Editing a nanobody against a Holliday junction resolvase

The target was a Holliday junction resolvase, an enzyme that cuts four-way DNA junctions.

Target sequence: MAMRGYYGEKRRINEMRKAGWIGFRLTGTVGDLSYGADVVFLRRNPFNGEIEVRIEQIKFTSKDVYYFDKRARSEWKRLRKLSEKLKIPCYFVVYFKNKGKVVLKVNGEPPKSVRL

Starting nanobody, numbered sequentially along the chain: QVQLQESGGGTVQPGGSLKLSCSAAPENPDVSYDMGWFRQAPGQEREFVAGIDSDGGSTYYADSVKGRFTISRDNAMNAVYLQMNSVKAEDTAVYYCAAVQVYYEGGKWHDEFYWGQGTQVTVSS

Here is the predicted structure of the unmutated complex.
């Protein structure tokens, strides 16, 4: 679990770096344990010059569909509360092994499942 | 390093609608670009109108167009769109599509802008 989460987070940080983001892992911090936040990203917004922030929970599956089970739904709800408290956009990012990813903005209720 | 082609400009009445399109042809498909629209009226500096990040998850708008204009993108077609509703005389300008490569290097942020040739939008009675 922890080593798989580490590789998924590292992959996401590398991809986001190509779009100008600096990522900081939160795994094992209060942010992760209390709020379900895996990575915080920072960059300078190219359109207005201000620093923008986004927070992500990152999931990886070897299957063709990702189901939001009890744990994932709990993480979504906690991350939603964090997003509302901080006024910072938060996302779930789901990687499908050797295929692609789905990026979900955290608001409202999570879907029951997601696929490419 | 990316070629941009705008279309959809023309003359529209105040209160009307117009949709601008921009196709992108990147030399390297692995490079991610934020995309946006800027505009320039005669005698004015080019100003930001709307932007959309490379994932398509975040959109940004100048205050003057919020609620009236909508930016969207279709990554499969390498296209970005600007839906202009409730247009006003002040929206008259040449509209430029932009692609922006953002990177962090040497302790600071860098932005490299690439521009289309522009398309004229004229709001008149």
């Amino acid at each position: 679990m922890a080593m798989r989460g580490y590789y998924g987070e590292k992959r996401r940080i590398n991809e986001m770096r190509k779009a100008g983001w600096i990522g900081f892992r939160l795994t094992g911090t209060v942010g992760d344990l209390s709020y379900g936040a895996d990575v915080v990203f920072l960059r300078r917004n190219p359109f207005n010059g201000e620093i923008e922030v986004r927070i992500e929970q990152i999931k990886f599956t070897s299957k063709d569909v990702y189901y939001f089970d009890k744990r994932a739904r709990s993480e979504w709800k906690r991350l939603r509360k964090l997003s509302e408290k901080l006024k910072i956009p938060c996302y779930f990012v789901v990687y499908f092994k050797n295929k692609g990813k789905v990026v979900l903005k955290v608001n409202g209720e999570p879907p029951k499942s997601v696929r490419l | 390093q990316v070629q941009l082609q705008e279309s959809g400009g023309g003359t529209v009445q105040p209160g009307g609608s117009l949709k601008l399109s921009c196709s992108a042809a990147p030399e390297n498909p692995d490079v991610s670009y934020d995309m946006g629209w800027f505009r320039q009226a005669p005698g004015q500096e080019r100003e930001f109108v709307a932007g959309i990040d490379s994932d398509g998850g975040s959109t940004y708008y100048a205050d003057s167009v919020k609620g009236r204009f909508t930016i969207s993108r279709d990554n499969a077609m390498n296209a970005v769109y600007l839906q202009m509703n409730s247009v006003k005389a002040e929206d008259t300008a040449v509209y430029y599509c932009a692609a922006v490569q953002v990177y962090y290097e040497g302790g600071k942020w860098h932005d490299e802008f690439y521009w289309g040739q522009g398309t004229q939008v004229t709001v008149s009675s």

The site on the target comprised a loop carrying Pro46 and Phe47, neighbouring strands bearing Ile22, Arg43, Arg44, Arg54 and Tyr91, and a helix running through Arg12 toward Gly20. Every structure and outcome here came from computation, not from an assay. Each step began from the running best, and only improvements were carried forward.

1. V100D replaced a CDR3 valine that lay against target Pro46 and Phe47. The model suggested far lower affinity and could not place the binder reliably. Burying a carboxylate against these nonpolar rings was probably too costly.

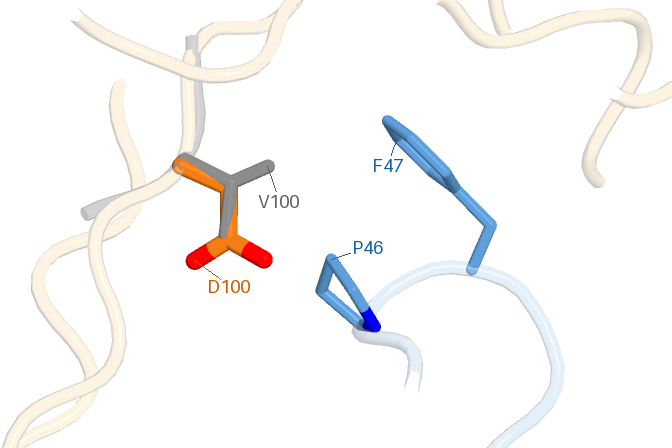
V100D overlaid on the earlier pose, with the old side chain gray, the new one orange, and target Pro46 and Phe47 blue. These views use one predicted model apiece and draw its polar contacts as dashes; the text follows the consensus of the predictions, so the two can differ.

2. V100A shortened the same valine, while Y104H replaced a CDR3 tyrosine resting on target Ile22. Together they produced a loss in predicted binding. Ala100 still reached both rings, but His104 had no stable partner and binder Trp109 slipped off target Arg43 and Arg44. Thinner hydrophobic packing at either position could have been responsible.

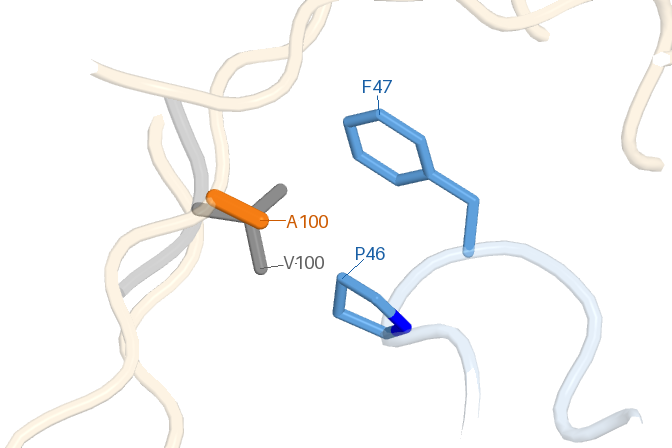
V100A beside target Pro46 and Phe47.

3. G57V changed a CDR2 glycine that grazed target Tyr91, and E112K reversed a CDR3 charge with no regular contact. What the pair did was boost predicted binding, and both were kept. Val57 settled against target Tyr91 and Val103, and binder Ser32 met target Ala19. The added packing was a plausible cause, although Lys112, still without a partner, was never tested separately.

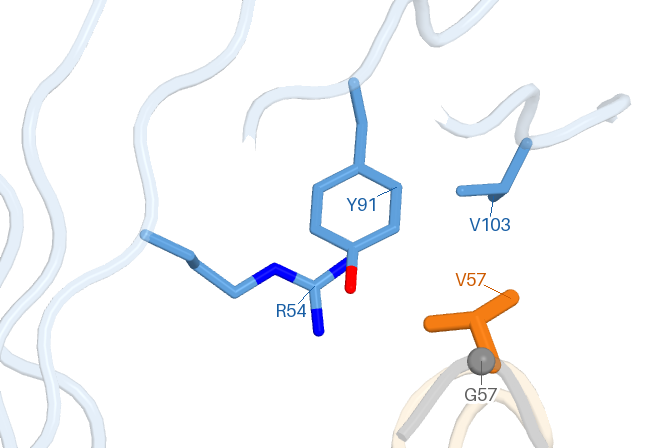
G57V with target Arg54, Tyr91 and Val103.

4. D55T removed a CDR2 carboxylate bridging target Arg12, Arg54 and Lys101. V102A trimmed a CDR3 valine that touched target Gly20 and Pro46 and shared a backbone hydrogen bond with Gly20. The binder was predicted to be far looser than the running best. Thr55 held nothing and Ala102 only skimmed the surface, so lost charge pairing and lost packing may both have mattered.

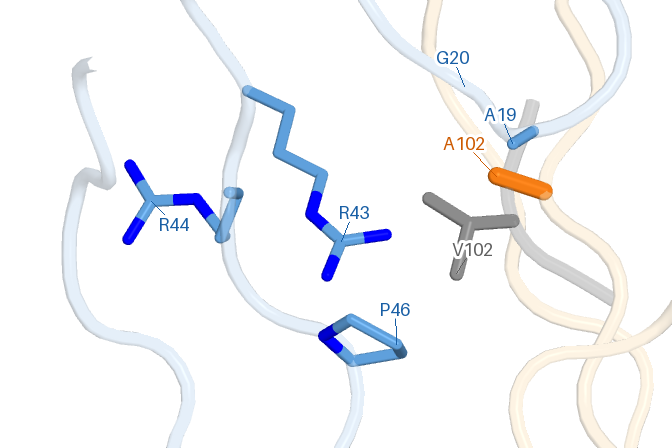
V102A with target Ala19, Gly20 and Pro46.

5. In CDR2, D53E lengthened the partner of target Arg54, and V57M replaced the valine on target Tyr91 and Val103. The model left affinity about where it was. Glu53 switched to target Arg43 but approached the like-charged Glu52, while Met57 retained only Tyr91. Gains and losses seemed to cancel.

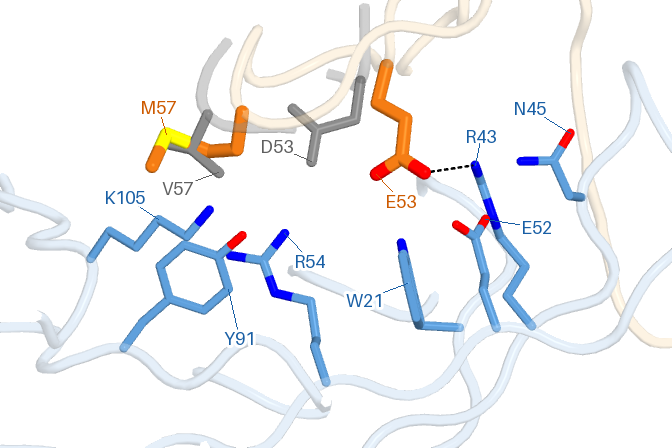
D53E and V57M with target Arg43, Glu52, Arg54 and Tyr91.

6. D30Y altered a CDR1 residue that brushed target Lys18. W109V removed a CDR3 tryptophan that spanned target Ile22, Arg43, Arg44 and Ile51 and hydrogen-bonded to the Gly20 backbone. These edits produced a large loss in computed binding. Neither new residue engaged the target, and binder Val102 lost its backbone bond. The missing indole was the likelier cause, given how much it had covered.

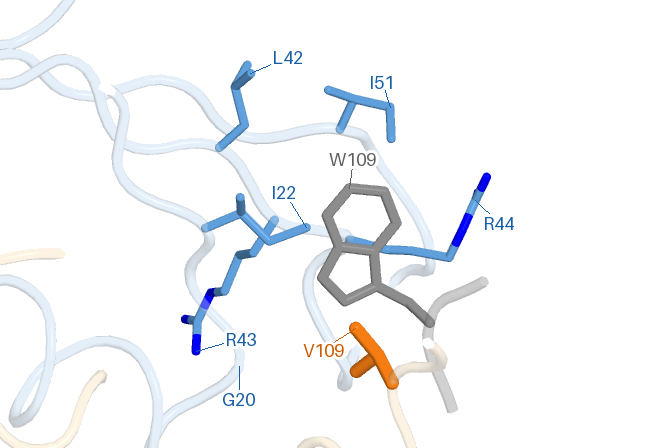
W109V with target Gly20, Ile22, Arg43, Arg44 and Ile51.

7. D55E added a methylene to the aspartate bridging target Arg12, Arg54 and Lys101. Its effect was to strengthen predicted binding, and it joined the running best. Glu55 had the same salt bridges and now sat near the like-charged target Glu15, so the contacts alone did not explain the gain. Longer reach may have improved their geometry.

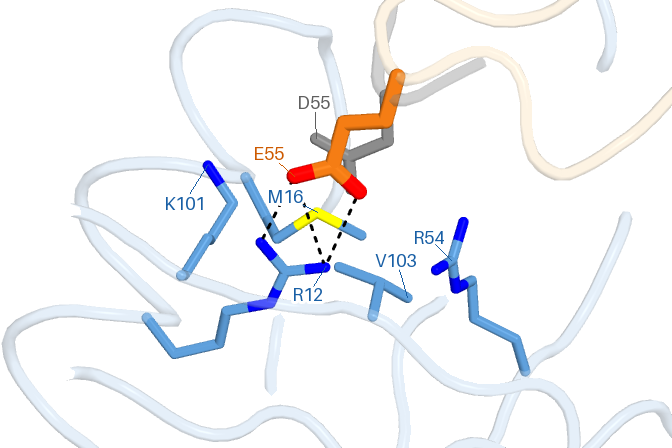
D55E among target Arg12, Arg54 and Lys101.

8. F113W enlarged a CDR3 ring that only just reached target Pro46. The variant was predicted to be on par with the running best and was set aside. Trp113 lay against both Pro46 and Phe47, but that extra contact apparently added little.

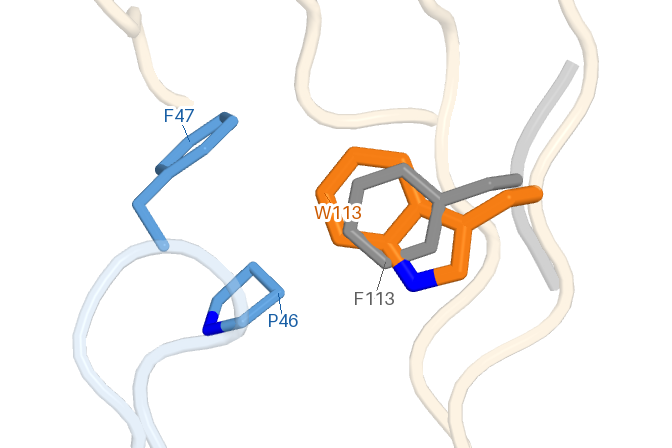
F113W beside target Pro46 and Phe47.

9. S58G removed a CDR2 hydroxyl bonded to target Tyr91, and V102I enlarged the valine on target Gly20 and Pro46. The model suggested essentially unchanged affinity. Ile102 preserved the packing and backbone bond, Gly58 lost contact, and binder Tyr60 gained a hydrogen bond to target Arg43. The serine's bond looked dispensable, or at least replaceable.

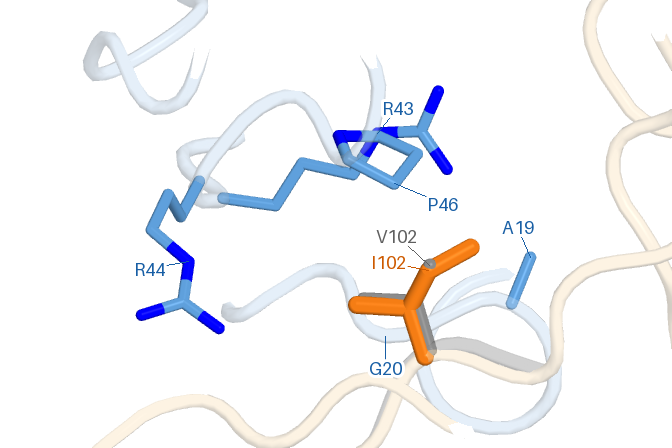
V102I with target Ala19, Gly20 and Pro46.

10. G51Y in CDR2 and F113A in CDR3 changed residues at the fringes of target Phe47 and Pro46, respectively. With them, D53Q neutralised the partner of target Arg54, and Y60N removed a CDR2 tyrosine that lay on target Phe47 and hydrogen-bonded to Glu52. The set produced a large drop in predicted binding. Tyr51 reached Phe47 and Gln53 bonded to Glu52, but Asn60 and Ala113 fell out of contact. Losing the salt bridge and aromatic packing probably hurt, though no edit was isolated.

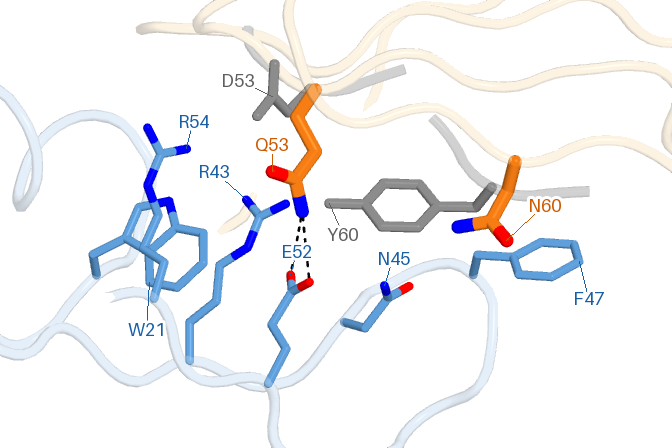
D53Q and Y60N with target Phe47, Glu52 and Arg54.

11. D34A removed a CDR1 aspartate that paired with target Arg43 and touched Pro46 and Phe47, and E55L removed the partner of target Arg12, Arg54 and Lys101. In CDR3, H110F changed a histidine grazing target Arg44, and D111T an aspartate that bridged Arg44 and touched Pro46. These edits sharply reduced predicted binding, leaving no dependable pose. Stripping several acids from opposite a basic surface was the likely reason.

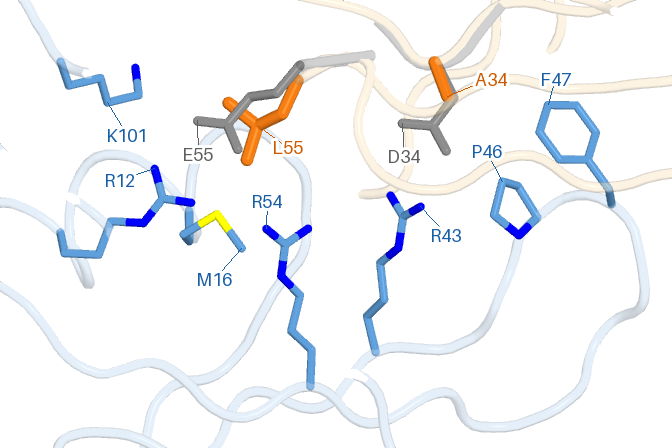
E55L and D34A overlaid on the earlier pose, with target Arg12, Arg43, Arg54 and Lys101.

12. G36K replaced a CDR1 glycine lightly touching target Phe47. The modelled binder was far looser than the running best. Lys36 contacted Phe47 and bonded to the target's Pro46 backbone, but binder framework residues Phe38 and Phe48 lost Phe47, and binder Asp53 lost its salt bridge. The lysine appeared to crowd the pocket that received the target's ring.

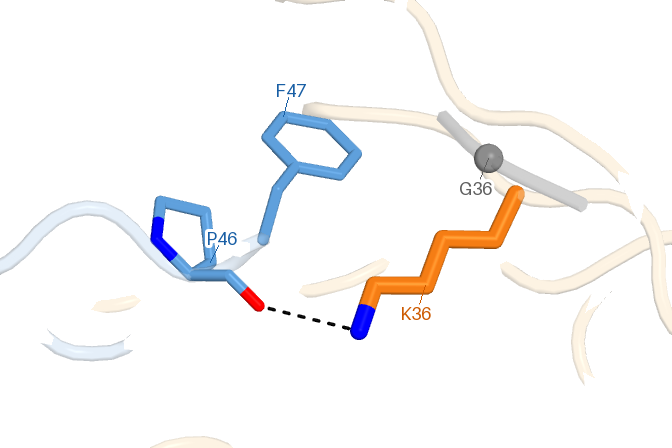
G36K beside target Pro46 and Phe47.

13. G51L and I52W enlarged CDR2 residues bordering target Phe47, V102Y enlarged the valine on target Gly20 and Pro46, and D111M removed the partner of target Arg44. The model indicated far lower affinity and gave no trustworthy placement. Too much bulk was a reasonable guess, but the blame could not be divided.

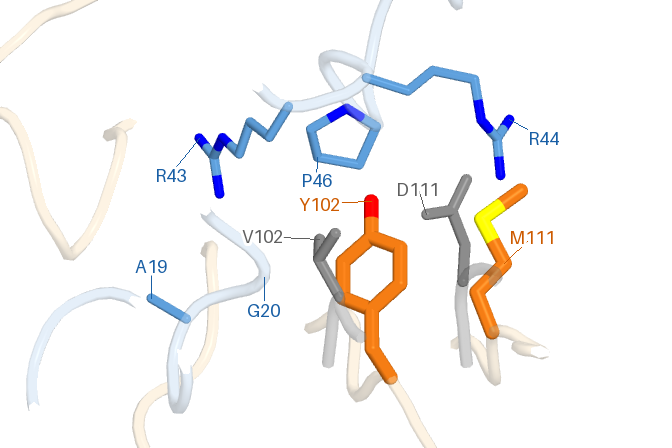
V102Y and D111M overlaid on the earlier pose, with target Gly20, Arg44 and Pro46.

14. Q101L, Y103T, D111S and F113Y all fell in CDR3. Gln101 had no stable contact, Tyr103 brushed target Gly20, Asp111 bridged target Arg44, and Phe113 grazed target Pro46. Together they produced no net change in predicted binding. Leu101, Thr103 and Ser111 made only glancing contacts, while Tyr113 and binder Ser32 hydrogen-bonded to the target backbone at Pro46 and Lys18, respectively. The lost salt bridge was presumably minor or compensated.

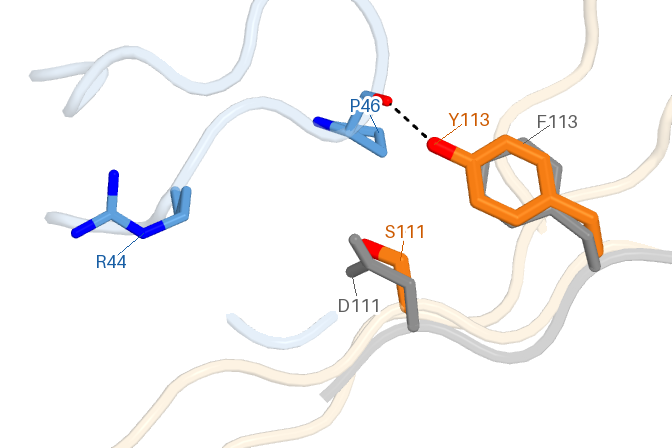
D111S and F113Y with target Arg44 and Pro46.

15. W109L replaced the tryptophan that bonded to target Gly20 and covered the strands around Ile22, Arg44 and Ile51. What it did was reduce predicted binding. Leu109 scarcely reached Gly20, and binder Val102 again lost its backbone bond. As in step 6, an aliphatic side chain seemed unable to cover this surface or brace the loop.

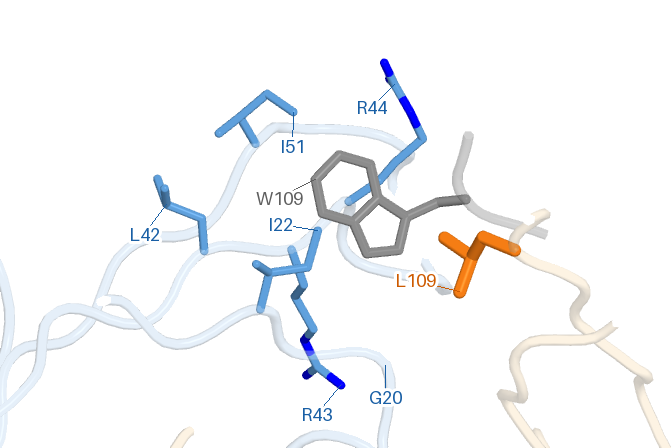
W109L with target Gly20, Ile22, Leu42, Arg44 and Ile51.

16. S32P changed a CDR1 serine on target Ala19, S58A removed the hydroxyl bonded to target Tyr91, D111N neutralised the partner of target Arg44, and F113W enlarged the ring near target Pro46. The binder was predicted to be tighter than the running best, and all four edits were kept. Pro32 lay against target Lys18 and Ala19, Ala58 made only slight contact, Asn111 stayed on Pro46, and Trp113 covered Pro46 and Phe47. Proline may have added packing and stiffened CDR1, but F113W alone had been neutral and the other edits were never isolated, so the credit belonged to the combination.

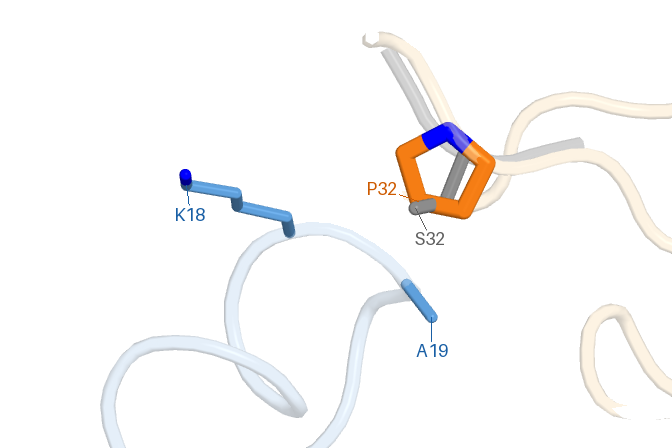
S32P beside target Lys18 and Ala19.

The design from step 16 was the best overall, with far better predicted binding than the start. It carried S32P, D55E, G57V, S58A, D111N, E112K and F113W.

Final sequence: QVQLQESGGGTVQPGGSLKLSCSAAPENPDVPYDMGWFRQAPGQEREFVAGIDSEGVATYYADSVKGRFTISRDNAMNAVYLQMNSVKAEDTAVYYCAAVQVYYEGGKWHNKWYWGQGTQVTVSS

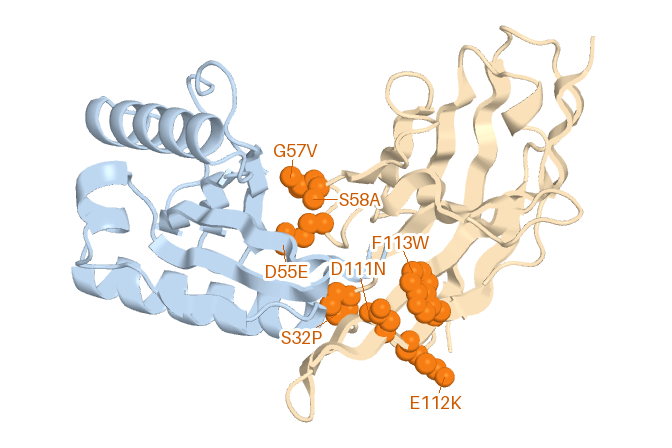
The final complex, with the target pale blue, the binder pale orange, and side chains that differ from the start as orange spheres.

The predictions favored a nonpolar cradle for target Pro46 and Phe47, built from binder Phe38, Phe48, Tyr60 and Val100, with Gly36 leaving room and an aromatic residue at 113 alongside. Around it they favored binder acids at 34, 53 and 55 facing the target's basic residues, with glutamate preferred at 55. CDR3 did best with tryptophan at 109 and valine or isoleucine at 102, both positions hydrogen-bonding to target Gly20. Binder Val57 and Pro32 added compact packing at the rim as parts of improved combinations, whereas the hydroxyl at 58 and the charge at 111 could be spared. The things to avoid in the binder were charge or bulk inside the cradle, a smaller residue at 109, and wholesale removal of the acids.